Mutating a nanobody against a Pseudonocardia glyoxalase

The target was a glyoxalase from Pseudonocardia: MSGIRRVAGAILAVADQDRMLDFFGRLGFETVTDAEMWPGARWVEVRPPGAETSVVLSAAKDFGRDPDQGYPMTFATDDVAAFAAEARAAGVEVSEPTTEGWGTFVNVTDPEGRQLLVAERT

The starting binder was a nanobody, numbered sequentially along its chain: EVQLVESGGRLVRTGGSLRLSCAASGSTSGITLMGWFRQAPGKEREVVALIALRSGFTWHADFVKGRFTISRDNAKNTVYLQMNSLKPEDTAVYYCAAYDNAAKKKYWGQGTQVTVSS

Modelled complex:
Amino acid sequence: MSGIRRVAGAILAVADQDRMLDFFGRLGFETVTDAEMWPGARWVEVRPPGAETSVVLSAAKDFGRDPDQGYPMTFATDDVAAFAAEARAAGVEVSEPTTEGWGTFVNVTDPEGRQLLVAERT
Amino acid sequence: EVQLVESGGRLVRTGGSLRLSCAASGSTSGITLMGWFRQAPGKEREVVALIALRSGFTWHADFVKGRFTISRDNAKNTVYLQMNSLKPEDTAVYYCAAYDNAAKKKYWGQGTQVTVSS
């Protein structure tokens, strides 16, 4: 019997697919697909290199909705301090690392003002 | 470089079902997205459904949600459109499309006619 084996991806509704695609590129994500098949049918899909799960950047206006107010997921990196330094060097707004009982993390501000959490995991 | 061949379009009655197929051949390794579009007489071509070939993500237009399902057979580079609860408004030429992200190039098939009678 086959069950669900993985999360295939997450959809993020955005205002500007080009700005968001550039932002994820600055965080080291690869572009899986950037295709405007028809007006209103542009498919933008990114993922960390080698990852199984994709993030689809959906243009909110094409579906009659507002952009998402936040991220429905968190992200992880092997070395959050190194990630933060590299992201800042690429022009991305990143908080100082914070350590709590559950782990060490940073908050990254995307170009549309959302906060995304990047936590350290080994 | 990439050829898309649709099949399965025919005349069906209102309420009926139909499955369309699209086989991709040629230099297909760079294709990351496929889908179905349709064009009724006197109307603009519109997107029906898309499938991301690496992640398996699917998307369906609101006007077909719950009635049509896009799926794929990775072993054959084939995508399908299962069409249920067909209405006369679904009458159109259905086109398969594919996008090669490495080449930044989209491809279209020749189309297959679906006609839904009252």

Nothing here was measured, and every structure and outcome is a computed prediction.

Round 1 changed the binder's T to Y at position 32, A to G at 52, F to M at 57 and A to K at 98. Following these mutations, the target was predicted to be bound far worse than by the starting design, which remained the reference, the design on which each round built. T32 had hydrogen-bonded to target T33, A52 had rested against target W43, and F57 had covered target G9, A10, I11, W43 and V56. The variant could not be placed reliably, leaving the cause unknown.

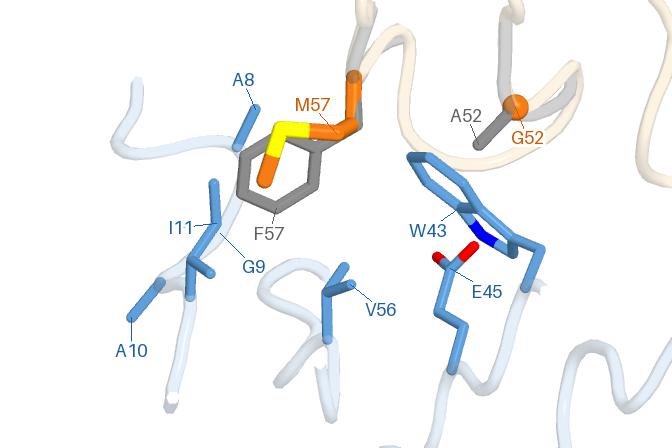
F to M at 57 and A to G at 52 are overlaid on the earlier pose, with old side chains gray, new ones orange, and target residues including I11 and W43 blue. Dashes in these pictures mark polar contacts in a single prediction; the text goes by what most predictions agree on, which may be fewer bonds.

Round 2 changed only F to S at position 57, in CDR2. What this produced was weaker predicted binding. Of the patch that phenylalanine had covered, serine reached only target W43, suggesting that this largely nonpolar surface needed a larger, hydrophobic partner.

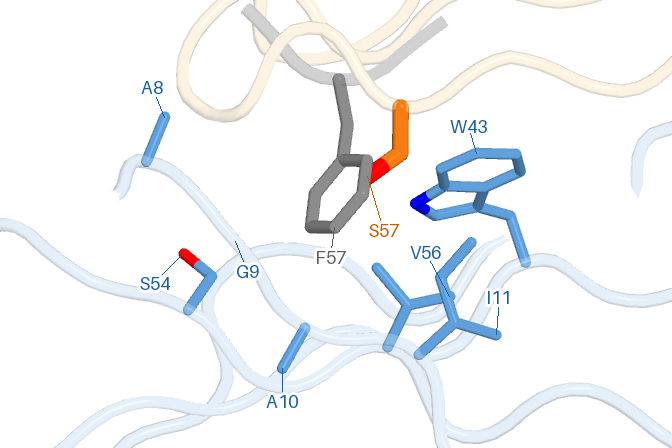
F to S at 57 is shown beside target I11, W43 and V56.

Round 3 combined A to S at position 52, F to I at 57, W to I at 59 and N to T at 101. Against the reference, these were predicted to make a better binder, and all were carried forward. I57 covered much the same patch as phenylalanine, trading target A10 for A8. I59 kept tryptophan's contacts with target W43 and F63, and binder V47 and L50 now reached that phenylalanine too. T101 gave up asparagine's hydrogen bonds to the target backbone at V32 and D34. Smaller hydrophobic side chains may have let the surfaces settle together, although no mutation could be credited alone.

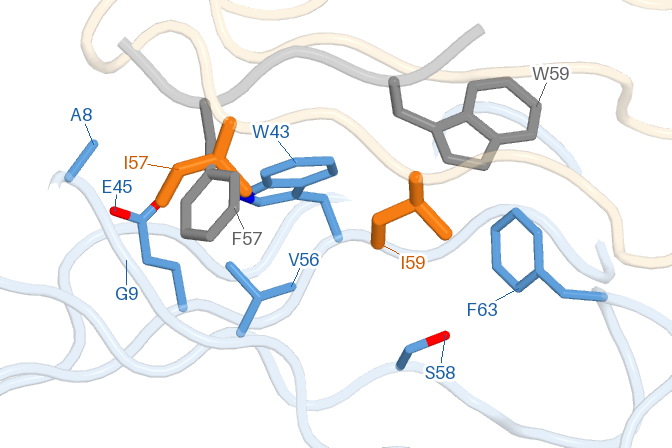
F to I at 57 and W to I at 59 appear with target W43, V56 and F63.

Round 4 introduced I to W at position 57, I to E at 59, A to L at 97 and A to S at 98. Judged against the new reference, the set conferred greatly diminished predicted binding. No dependable complex emerged, but tryptophan may have crowded the site around target I11, and glutamate would have brought a charge against target W43 and F63.

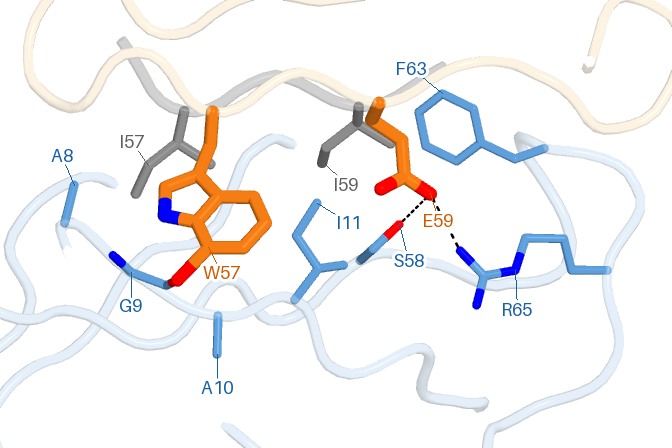
I to W at 57 and I to E at 59 appear near target I11 and F63.

Round 5 made the mutations L to I at position 33, L to T at 50, I to E at 57 and K to Y at 106. They yielded a binder expected to grip the target far less firmly. L33, L50 and I57 had all leaned on target W43, while K106 had hydrogen-bonded to the backbone of target M37. The new arrangement was uncertain, though polar replacements plausibly suited that hydrophobic cluster poorly.

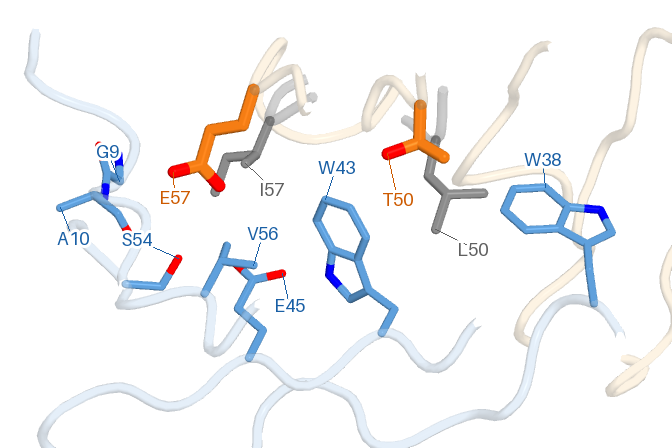
I to E at 57 and L to T at 50 are drawn with target W43 and V56.

Round 6 changed S to K at position 55 and Y to W at 99. With both in place, the binder roughly matched the reference in the prediction, and neither was kept. K55 formed a salt bridge with target E45 and hydrogen bonds to target S54 and the E52 backbone, but lay near the positive target R47, which may have offset the gain. W99 met target A35 and M37 as tyrosine had.

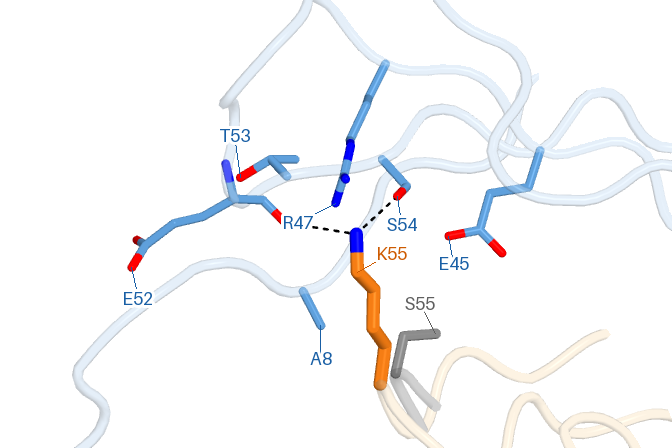
S to K at 55 is shown among target E45, R47, E52 and S54.

Round 7 changed L to G at position 50 and I to L at 51. Afterwards, the target was predicted to be bound worse than by the reference. L50 had lain against target M37, W43 and F63, whereas glycine only grazed the tryptophan. Position 51 was marginal to the interface either way, so the missing leucine side chain at 50 was the likelier cause.

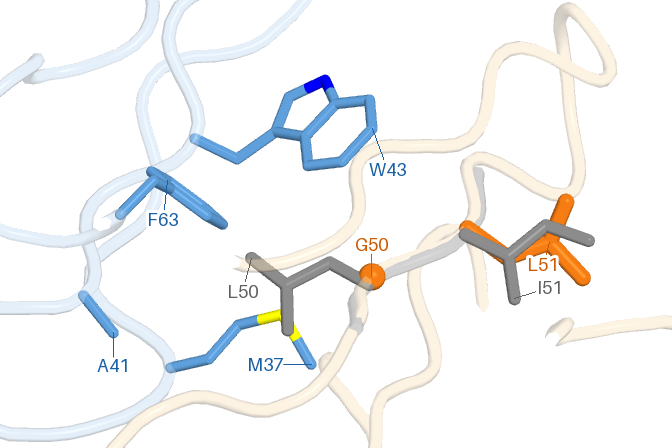
L to G at 50 and I to L at 51 appear with target M37, W43 and F63.

Round 8 tried T to I at position 58. What it produced was essentially unaltered predicted binding, and the reference stood. Both side chains only brushed target I11, so the added hydrophobic surface apparently had little to cover.

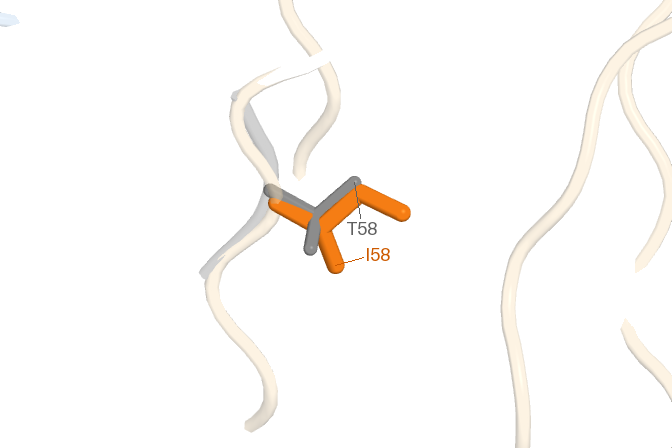
T to I at 58 is shown with no target residue near enough to draw.

Round 9 changed R to S at position 54. This was predicted to leave the binder about as good as the reference, and it was not retained. Arginine had hydrogen-bonded to the backbone of target V32, while serine made no lasting contact, implying that arginine's net contribution was small.

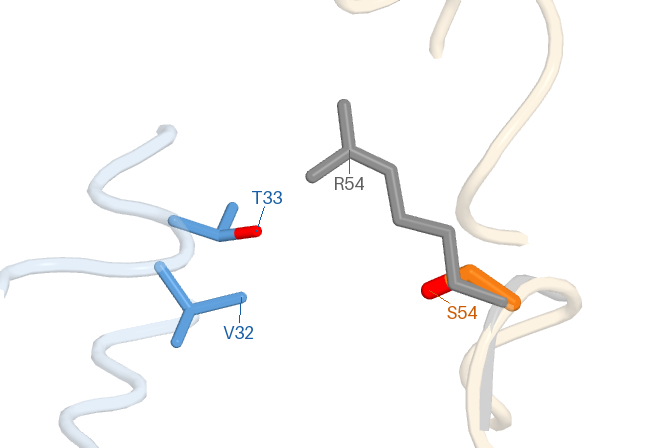
R to S at 54 is drawn beside target V32 and T33.

Round 10 changed S to M at position 55. Judged against the reference, it conferred diminished binding in the model. Methionine pressed against target A8 and E45, which serine had scarcely reached, but binder I57 lost its contacts with target A8 and V56. The longer side chain may have gained its place at a more useful neighbour's expense.

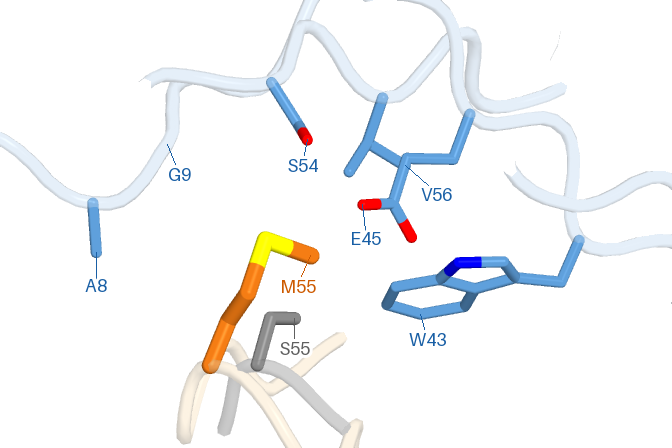
S to M at 55 is shown with target A8, E45 and V56.

Round 11 combined G to S at position 30, S to T at 55, I to F at 57 and T to I at 58. The resulting binder was expected to grip less firmly than the reference. F57 resumed its original contacts, but binder L50 lost its packing against target F63, and binder D62 lost a backbone hydrogen bond to the same residue. Because the other mutated positions made little or no contact, the bulkier ring was a plausible, unproven cause.

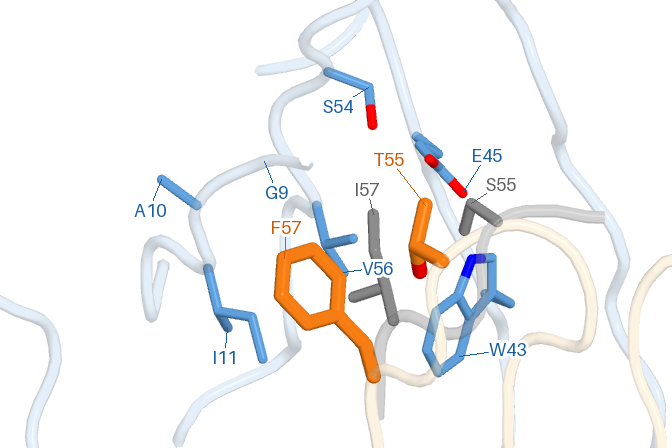
I to F at 57 and S to T at 55 appear beside target I11, W43 and E45.

Round 12 introduced L to K at position 33, S to L at 52, I to V at 57 and I to L at 59. With these in place, the binder was predicted to fall far short of the reference. All the replaced residues had touched target W43. No trustworthy pose was found, but a charge at 33 or extra bulk at 52 could have disrupted the fit around that ring.

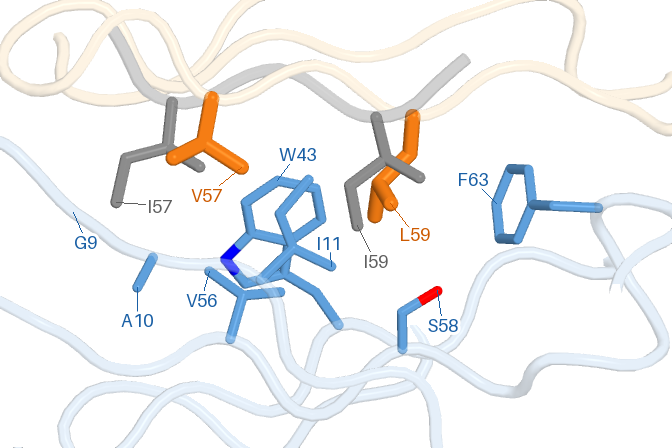
I to V at 57 and I to L at 59 are drawn with target I11, W43 and F63.

Round 13 changed L to Y at position 33, I to V at 57, Y to L at 99 and K to Y at 106. Following these mutations, the target was expected to be bound far worse. L33, Y99 and K106 had surrounded target M37, so replacing them together may have dismantled its enclosure. The variant's own contacts could not be established.

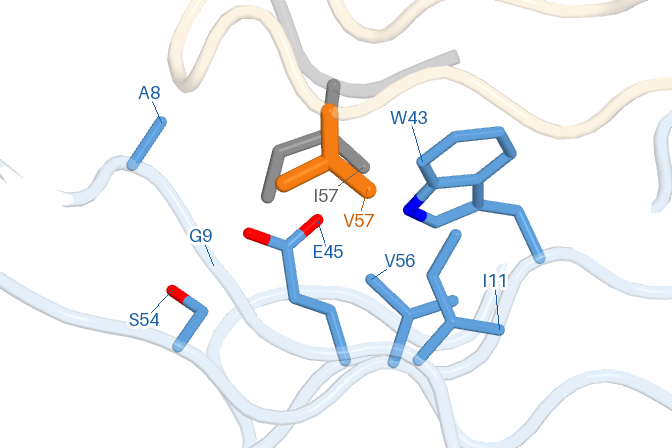
I to V at 57 is shown near target I11, W43 and V56.

Round 14 changed I to V at position 31 and T to S at 58. What the pair produced was tighter predicted binding, and this design became the reference. Position 31 had no steady hold on the target before or after, and position 58 still only skimmed target I11. Binder V47 gained a contact with target A41, but the mutated residues' own contacts did not explain the improvement.

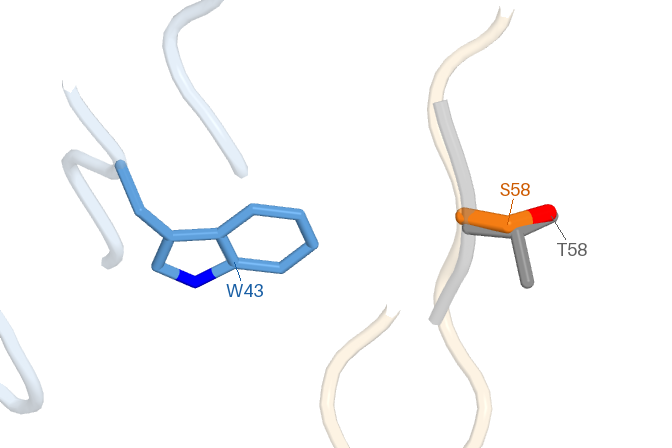
T to S at 58 is drawn with target W43.

Round 15 combined L to W at position 50, I to Y at 59, A to V at 97 and Y to M at 99. Against the new reference, these were predicted to leave a much poorer binder. L50 and I59 had both nestled against target W43 and F63. Large aromatic replacements may have overfilled that space, though the complex was too uncertain to tell.

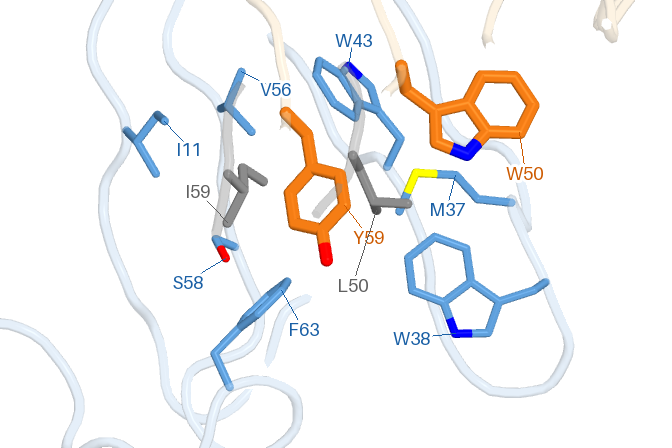
I to Y at 59 and L to W at 50 appear with target M37, W43 and F63.

Round 16 reverted V to I at position 31, I to F at 57 and I to W at 59, and added A to T at 103. Judged against the reference, the set conferred diminished predicted binding. The aromatic residues recovered their starting contacts, but the binder shifted, its T32 and L33 engaging target T33 while its V47 lost target A41 and F63. This was consistent with isoleucines at 57 and 59 allowing a better overall seating.

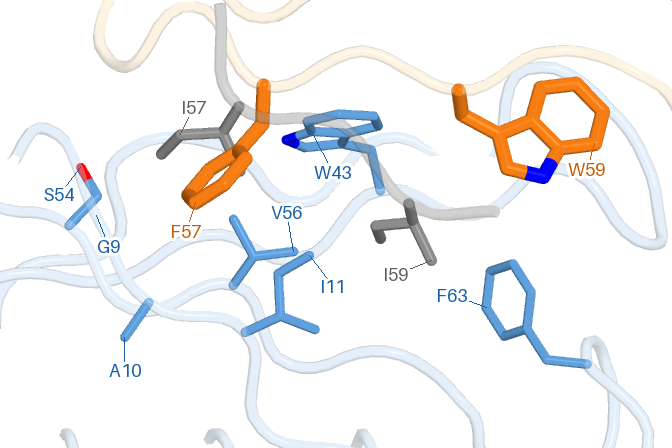
I to F at 57 and I to W at 59 are shown beside target I11, W43 and F63.

Round 17 introduced M to Y at position 34, S to F at 58, I to Y at 59 and A to I at 97. It yielded a binder computed to grip far less firmly. Y59 additionally reached target S58, and I97 settled against target M37 and W38. Binder D62 exchanged its backbone hydrogen bond with target F63 for a salt bridge to target R65. These contacts did not account for so large a loss, although enlarging four side chains at once might have strained the nanobody.

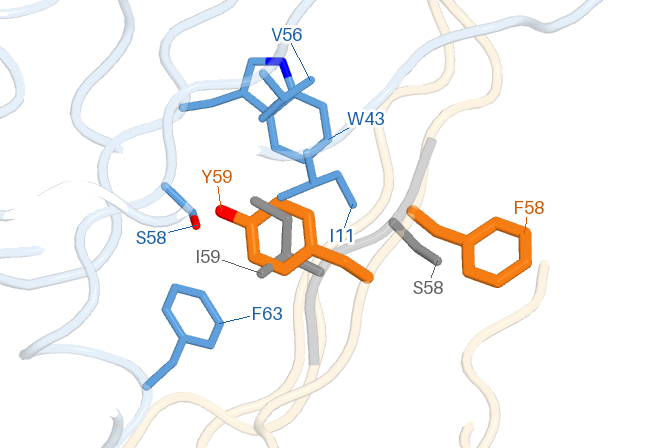
I to Y at 59 and S to F at 58 appear near target I11, W43 and F63.

Round 18 changed L to N at position 33, G to D at 35, A to G at 97 and Y to R at 99. With these in place, the modelled binder underperformed the reference by a wide margin. R99 gained a salt bridge with target E36 and a hydrogen bond to its backbone, but N33 lost leucine's packing against target M37 and W43, and D35 put a charge near target W38. The new polar bonds apparently could not repay the disturbance to this hydrophobic region.

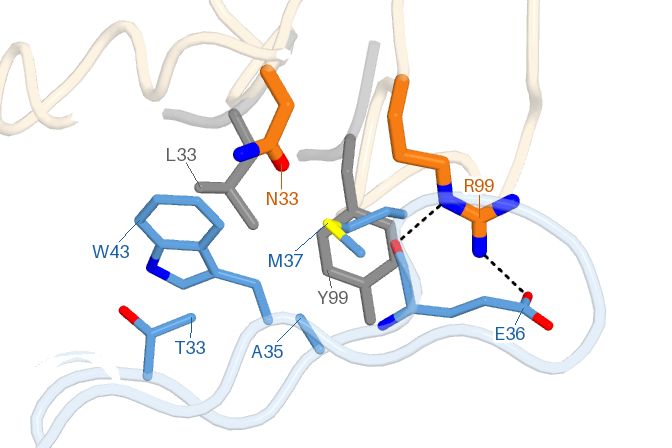
Y to R at 99 and L to N at 33 are drawn with target E36, M37 and W43.

Round 19 changed R to I at position 54. Following this mutation, the target was predicted to be bound better than by the reference, and it was kept. Arginine's hydrogen bond, by now to target T33, gave way to hydrophobic contact with target V32. Binder T32 and R45 gained hydrogen bonds to target T33 and W38, respectively, although binder L50 lost some packing. Since serine at 54 had made little difference earlier, the benefit probably came from the nonpolar contact more than from removing the charge.

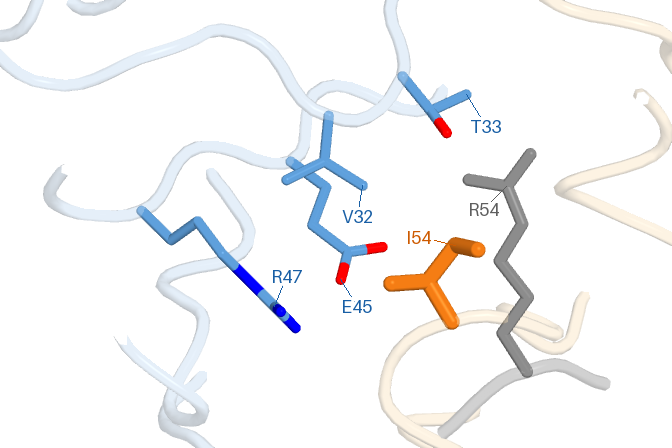
R to I at 54 is shown beside target V32, T33 and R47.

The best design carried the mutations of rounds 3, 14 and 19, and was predicted to bind far better than the start, with a confidently modelled interface: EVQLVESGGRLVRTGGSLRLSCAASGSTSGVTLMGWFRQAPGKEREVVALISLISGISIHADFVKGRFTISRDNAKNTVYLQMNSLKPEDTAVYYCAAYDTAAKKKYWGQGTQVTVSS

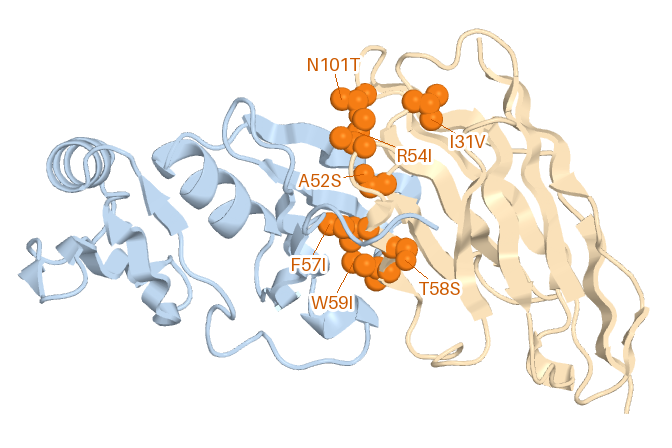
The final complex is shown with the target pale blue, the binder pale orange and the side chains that differ from the start as orange spheres.

Overall, the predictions favored moderately sized hydrophobic side chains around target W43: leucines at binder positions 33 and 50, isoleucine at 57 reaching target G9, I11 and V56, and isoleucine at 59 reaching target F63. Isoleucine at 54 suited target V32, while small serines at 52 and 55 hydrogen-bonded to target E45. A second patch, target M37 and W38, was held by binder L33, Y99 and K106 together with the framework residues F37, R45 and W108, which were never varied. Binder V31 and S58 were favored as a pair, for unclear reasons.

The predictions disfavored serine at 57 and methionine at 55, each tested alone. Less certainly, because the mutations came in groups, they argued against replacing binder L33, L50 or A97, putting large aromatic rings at 57 and 59, or bringing charges against the hydrophobic patches. They favored preserving the close nonpolar fit over adding salt bridges at its edges.